Interviewer: The target is the DRBM domain of ribonuclease 3 from Francisella tularensis subsp. mediasiatica: DSKSKLQEILLQNALSLPEYSIETIDGKDHEQQFTVVAVSKDLNLRVKAQGTSRKKAEQKTAEKMIEMLSQ

The starting antibody Fv, with heavy (HC) and light (LC) chains each numbered sequentially, is: VH: QVQLVQSGAEVKKPGASVKVSCKASGYTSSIDTMHWVRQAPGQGLEWMGYILMGKGYTEYNQKFKDRVTMTRDTSTSTVYMELSSLRSEDTAVYYCARGGYSYTPFAYWGQGTLVTVSS VL: DVVMTQSPLSLPVTLGQPASISCRSSQSLLSGGGNNYLHWFQQRPGQSPRRLIYKASNRDSGVPDRFSGSGSGTDFTLKISRVEAEDVGVYYCSQSYSEPITFGGGTKVEIK

Folding the sequences together gives this model.
Amino acid sequence: DSKSKLQEILLQNALSLPEYSIETIDGKDHEQQFTVVAVSKDLNLRVKAQGTSRKKAEQKTAEKMIEMLSQ
Amino acid sequence: QVQLVQSGAEVKKPGASVKVSCKASGYTSSIDTMHWVRQAPGQGLEWMGYILMGKGYTEYNQKFKDRVTMTRDTSTSTVYMELSSLRSEDTAVYYCARGGYSYTPFAYWGQGTLVTVSS
Amino acid sequence: DVVMTQSPLSLPVTLGQPASISCRSSQSLLSGGGNNYLHWFQQRPGQSPRRLIYKASNRDSGVPDRFSGSGSGTDFTLKISRVEAEDVGVYYCSQSYSEPITFGGGTKVEIK
Repeated sequence: DSKSKLQEILLQNALSLPEYSIETIDGKDHEQQFTVVAVSKDLNLRVKAQGTSRKKAEQKTAEKMIEMLSQ
Repeated sequence: QVQLVQSGAEVKKPGASVKVSCKASGYTSSIDTMHWVRQAPGQGLEWMGYILMGKGYTEYNQKFKDRVTMTRDTSTSTVYMELSSLRSEDTAVYYCARGGYSYTPFAYWGQGTLVTVSS
Repeated sequence: DVVMTQSPLSLPVTLGQPASISCRSSQSLLSGGGNNYLHWFQQRPGQSPRRLIYKASNRDSGVPDRFSGSGSGTDFTLKISRVEAEDVGVYYCSQSYSEPITFGGGTKVEIK
């Protein structure tokens, strides 16, 4: 999955692991929207994404960061 | 080892733009971040922003957001910083800087480019 | 913005004696991974800055072992165990924990 792929990319370059945190949770009980931030402190790189769960939002931030690091 | 070579000094009038180049010796990878830091005469250091070599993603210090543009040419391992609407207080030495082994910022610095803005 | 405060602003030292420079941040620089994103730079007269210490305590390659960094969270110290003539210059701390990346105001080390 994207979180595992991002971890592999960062470790292959001797970089610290990404840090994930929830920025906001919006919506009602069964239709919540999580906004998650993924940060690479070594690269000063910060991305946000939304999902219907914390886990899904984290995967989307990882996916975004992978794309930003690609050629 | 890693060497960053910047373009030469420039003299500009207020309201003009300046574009400074910074060429890295050797290979740059898509995860390299290239930063710009300036130093007004007799003053400290001020971070302007960075560009990520892969997709060209940029983050700018909000102070400069409306006036600064950073670009890169991956084929020549060169980054550019353009500052528009110059004012006398923009007179400074402009440095490019790059992360090293651990990719933490500012491990390697260019020689600096003096930009003088005078009326 | 994270404010970086250095002290002293001017540090006259005697050759061969120790020197110590303090850097304090307005917010903690300690990450969840246990790293302090605080770095130290030396700028000799007329030269570009040179990184000495990264992530609070890691000495860069080629930096003499008389330089050491310590501290965590908000309080950090750069020490020179025995000052040499070549150590004259301005020393800066910088944080890369949070954007914008910010620098301390500098400490000018000079031989008295």

Designer: All structures and binding outcomes here are computed, not measured.

Interviewer: What happens with threonine in place of HC Ser30 and aspartate in place of HC Tyr103?

Designer: The variant scores below the starting design. HC Ser30 originally hydrogen-bonds to the target's Leu69 backbone and rests against its Gln71, while HC Tyr103 has no stable contact. The variant cannot be placed reliably, so contacts don't reveal which swap hurts.

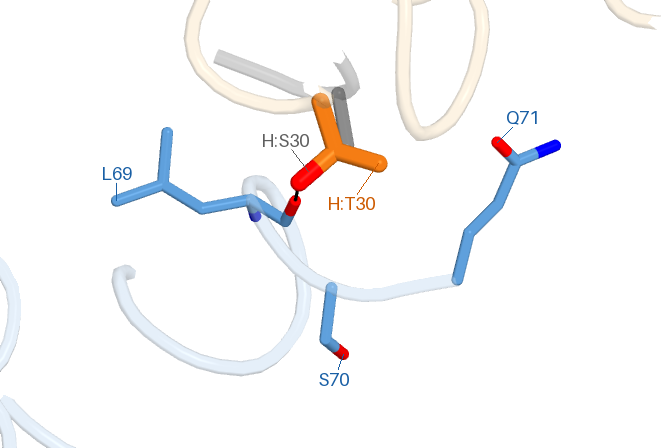
Threonine in place of HC Ser30 near target Leu69, Ser70 and Gln71, with the old side chain gray, the new orange and the target blue. These views use one predicted model apiece and draw its polar contacts as dashes; the discussion ignores those that don't recur across predictions.

Interviewer: And tyrosine in place of HC Leu52, with aspartate in place of LC Tyr97?

Designer: The predicted effect is strongly negative, with no dependable pose. HC Leu52 normally sits against the target's hydrophobic Leu45, Met68 and Leu69, and LC Tyr97 against target Lys41. Tyrosine may crowd that patch, or aspartate may sacrifice useful aromatic packing.

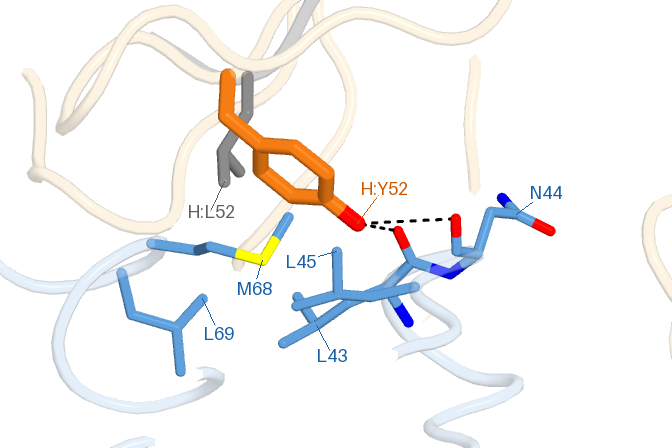
Tyrosine in place of HC Leu52, with target Leu45, Met68 and Leu69.

Interviewer: What about methionine in place of HC Leu52 and arginine in place of HC Tyr57?

Designer: That is a much poorer predicted binder, and its placement is uncertain. Both original residues touch target Met68. A more flexible side chain and a new charge may cover this greasy surface badly, though their effects can't be separated.

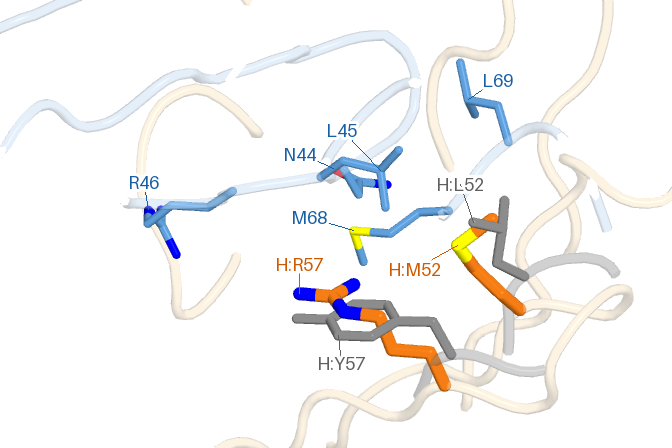
Methionine in place of HC Leu52 and arginine in place of HC Tyr57, around target Leu45 and Met68.

Interviewer: Tyrosine in place of HC Pro105, plus phenylalanine in place of LC Ile101?

Designer: The pair is predicted to be tolerated, without benefit, so the starting design stays. Phenylalanine packs against target Asn44, which isoleucine only grazes, while HC position 105 remains marginal. Contacts appear elsewhere, but LC Ser96 loses its backbone hydrogen bond to that asparagine, perhaps offsetting them.

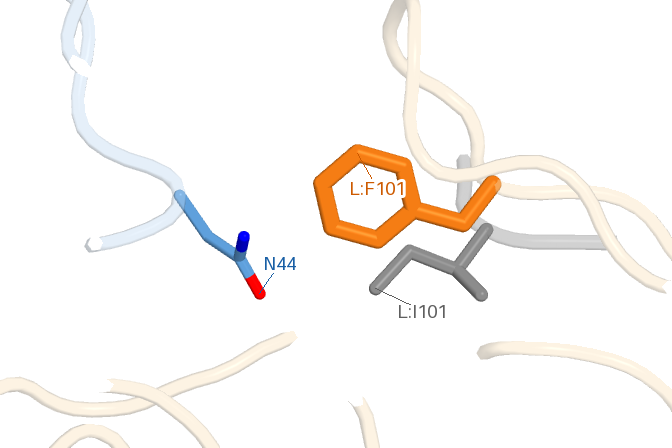
Phenylalanine in place of LC Ile101, beside target Asn44.

Interviewer: How does arginine in place of LC Gly32 fare?

Designer: It scores above the starting design and becomes the best design so far. Glycine in this CDR-L1 position hardly reaches target Glu19. Arginine lies against that glutamate and hydrogen-bonds to the target's Tyr20 backbone. Its length and positive charge probably suit this acidic spot on the strand.

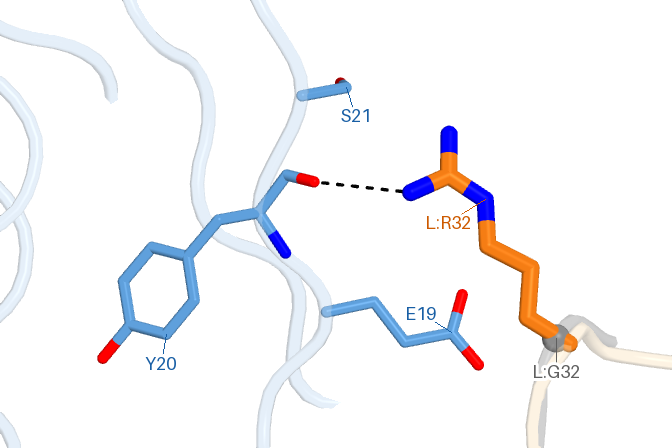
Arginine in place of LC Gly32, with target Glu19, Tyr20 and Ser21.

Interviewer: And lysine in place of LC Glu99?

Designer: The predicted effect is neutral, and the swap isn't kept. Glutamate only brushes target Asn44, whereas lysine packs there and hydrogen-bonds to its backbone. LC Arg32 also gains a salt bridge to target Glu19. Added contacts don't necessarily improve the prediction.

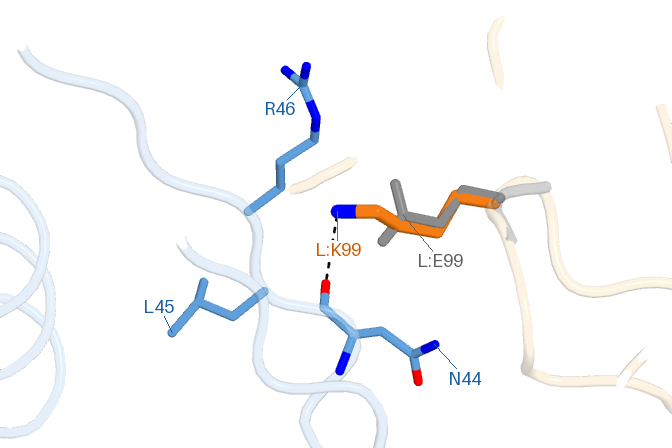
Lysine in place of LC Glu99, with target Asn44, Leu45 and Arg46.

Interviewer: What does glutamate in place of LC Tyr37 do?

Designer: It is predicted to be very damaging, leaving no trustworthy pose. The tyrosine lies against target Lys41 and Asp42 and hydrogen-bonds to the latter. Glutamate removes the ring and probably brings a repelling charge close to that aspartate.

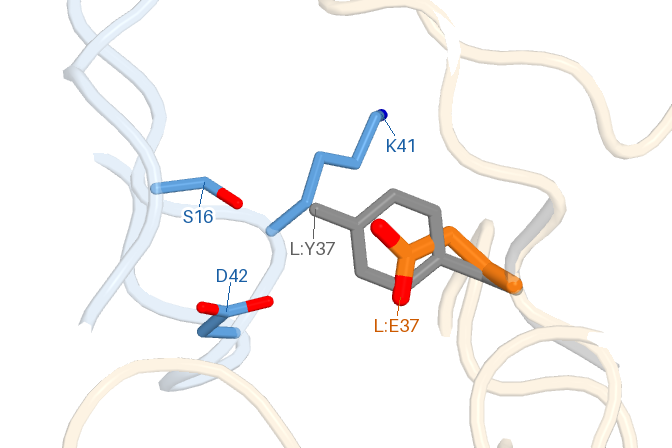
Glutamate in place of LC Tyr37, overlaid on the earlier pose with target Ser16, Lys41 and Asp42.

Interviewer: Lysine in place of HC Tyr103, together with aspartate in place of LC Ser31?

Designer: This scores far below the best design so far, with no clear binding arrangement. HC Tyr103 has no lasting contact to lose. LC Ser31 lightly touches target Glu19, so aspartate could be repelled there, although this pair doesn't isolate the cause.

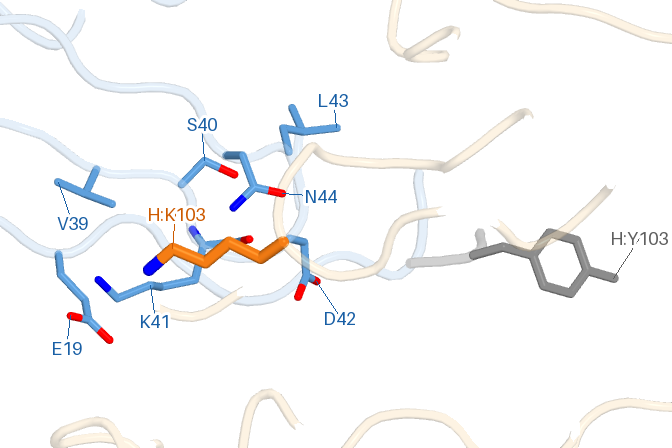
Lysine in place of HC Tyr103, overlaid on the earlier pose with target Glu19, Lys41 and Asp42.

Interviewer: What about asparagine in place of HC Tyr50 and glycine in place of LC Ser98?

Designer: The predicted effect is positive, and both join LC Arg32 in the best design so far. Tyrosine packs against target Asn44 and bonds to its backbone; the smaller asparagine hydrogen-bonds to its side chain. Glycine just grazes target Arg46, where serine has no steady partner.

That arginine now forms a salt bridge with LC Glu99 and a hydrogen bond with the LC Tyr97 backbone. Hydrogen bonds from LC Tyr37 to target Asp42 and LC Ser96 to target Asn44 disappear. Less bulk and more flexibility may together let CDR-L3 settle differently.

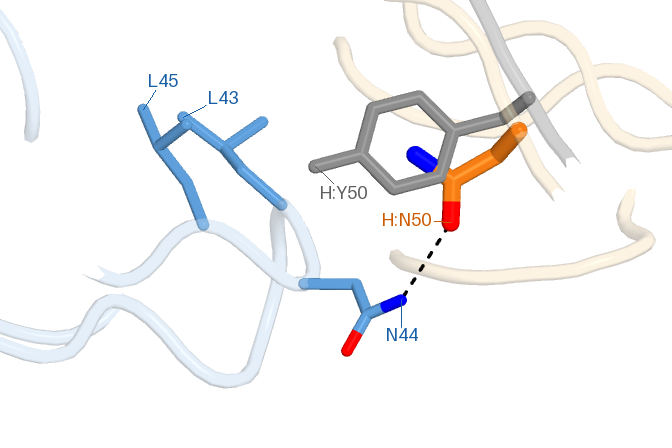
Asparagine in place of HC Tyr50, with target Leu43, Asn44 and Leu45.

Interviewer: And tyrosine in place of HC Thr33, with asparagine in place of HC Thr104?

Designer: The variant is a far poorer predicted binder, without a reliable pose. HC Thr33 skims target Leu43, and HC Thr104 skims target Leu15 and Asp42. Light contact needn't mean spare room, so the replacements may simply not fit.

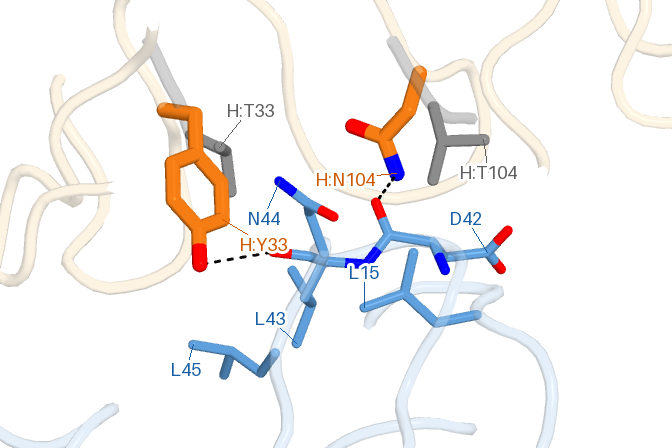
Tyrosine in place of HC Thr33 and asparagine in place of HC Thr104, near target Leu15, Asp42 and Leu43.

Interviewer: How about lysine in place of both HC Tyr103 and LC Glu99?

Designer: Together they are predicted to be highly damaging, and the pose is unresolved. HC Tyr103 only brushes target Leu15, but LC Glu99 now pairs with target Arg46. Reversing that charge, tolerated earlier, would plausibly turn attraction into repulsion.

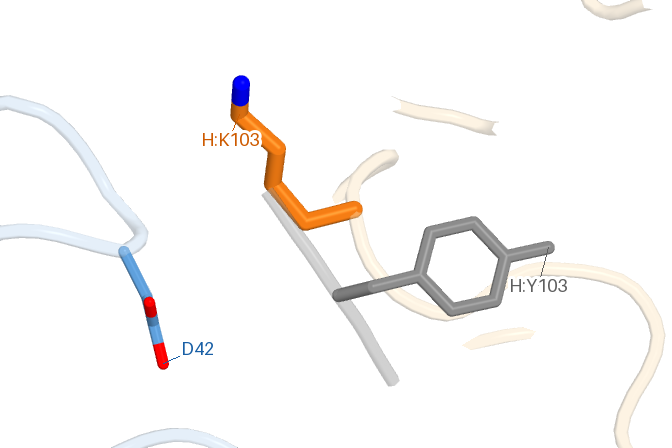
Lysine in place of HC Tyr103, with target Asp42.

Interviewer: Serine in place of HC Leu52 and asparagine in place of HC Lys55?

Designer: The predicted effect is sharply negative, with no convincing placement. The leucine covers the hydrophobic patch, and the lysine lies along target Glu67, Met68 and Ser70. Shorter polar side chains probably leave this helix end poorly covered.

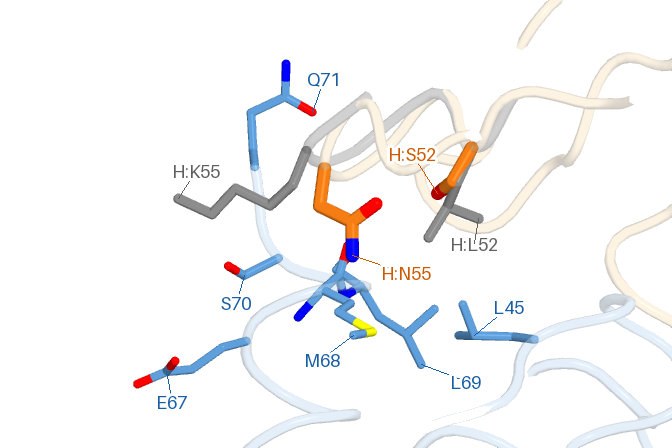
Serine in place of HC Leu52 and asparagine in place of HC Lys55, overlaid on the earlier pose with target Glu67, Met68 and Leu69.

Interviewer: What comes of glutamine in place of HC Gly54 and lysine in place of LC Ser31?

Designer: The variant scores far below the best design so far. HC Gly54 sits just at target Ser70 and Gln71, and LC Ser31 at target Glu19 and Lys41. Either site may need a small residue, but without a credible pose that remains a guess.

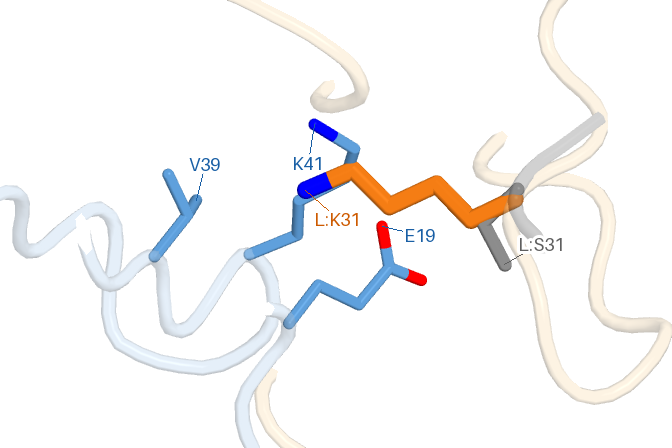
Lysine in place of LC Ser31, overlaid on the earlier pose with target Glu19, Val39 and Lys41.

Interviewer: And alanine in place of HC Ser102, again with lysine in place of LC Ser31?

Designer: This too is a much poorer predicted binder of uncertain placement. HC Ser102 rests against target Ala14, and alanine removes its hydroxyl. Every variant with a charge at LC position 31 fares badly, suggesting serine fits better, though each carries another swap.

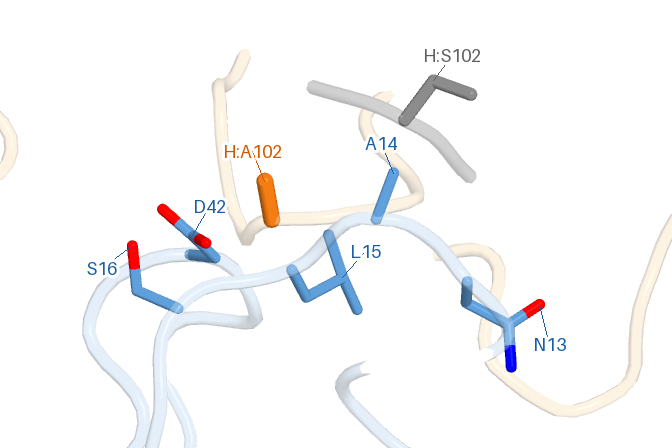
Alanine in place of HC Ser102, overlaid on the earlier pose with target Asn13, Ala14 and Leu15.

Interviewer: What about lysine in place of HC Tyr103 and isoleucine in place of HC Pro105?

Designer: The pair is predicted to be advantageous, and both are kept. Lysine packs against target Ala14, whereas tyrosine only grazes target Leu15. Isoleucine brushes target Lys41 and Asp42, where proline makes no steady contact. HC Ile31 also reaches target Ile9, and LC Glu99 and Ile101 pack against target Asn44.

Replacing proline may reshape CDR-H3 to accommodate lysine. Alternatively, the earlier variants with this lysine may suffer from their partner swaps.

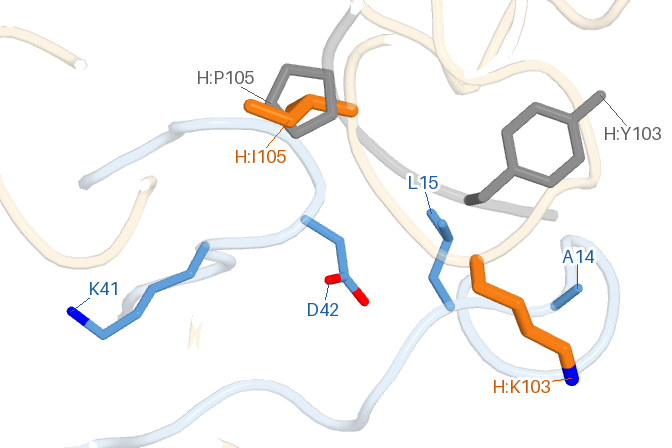
Lysine in place of HC Tyr103 and isoleucine in place of HC Pro105, with target Ala14, Leu15, Lys41 and Asp42.

Interviewer: Which design is best overall?

Designer: That last variant, a far better predicted binder than the start, with a confidently modelled interface. It carries HC Asn50, Lys103 and Ile105, plus LC Arg32 and Gly98: VH: QVQLVQSGAEVKKPGASVKVSCKASGYTSSIDTMHWVRQAPGQGLEWMGNILMGKGYTEYNQKFKDRVTMTRDTSTSTVYMELSSLRSEDTAVYYCARGGYSKTIFAYWGQGTLVTVSS VL: DVVMTQSPLSLPVTLGQPASISCRSSQSLLSRGGNNYLHWFQQRPGQSPRRLIYKASNRDSGVPDRFSGSGSGTDFTLKISRVEAEDVGVYYCSQSYGEPITFGGGTKVEIK

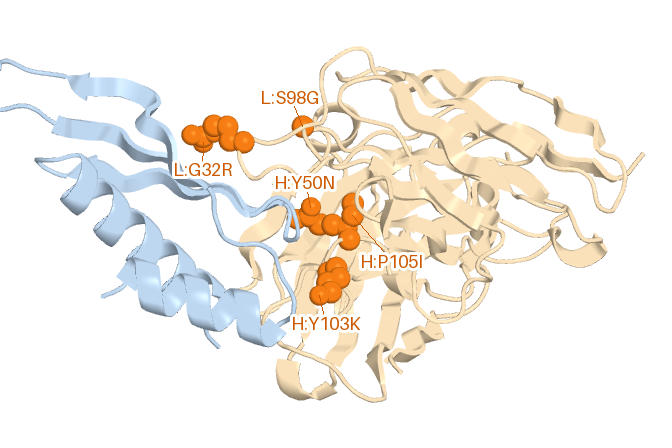
The final complex, target pale blue and binder pale orange, with side chains that differ from the start as orange spheres.

Interviewer: So what does this target want from a binder?

Designer: The predictions favor hydrophobic cover of target Leu45, Met68 and Leu69 by HC Ile31, Leu52 and Tyr57. Around that, they favor complementary charges: HC Lys55 with target Glu67, LC Lys55 with target Asp42, and LC Glu99 with target Arg46. Aromatic LC Tyr37 and Tyr97 pack against target Lys41.

A long hydrogen-bond donor, LC Arg32, reaches the target's Tyr20 backbone and is the only gain traceable to one swap. Compact HC Asn50 at target Asn44 is favored together with LC Gly98, as is HC Lys103 with HC Ile105.

The predictions argue against glutamate at LC position 37. More tentatively, since the swaps come in pairs, they discourage replacing HC Leu52, charging LC Ser31, enlarging HC Thr33 or Gly54, and reversing LC Glu99 once it has its salt bridge.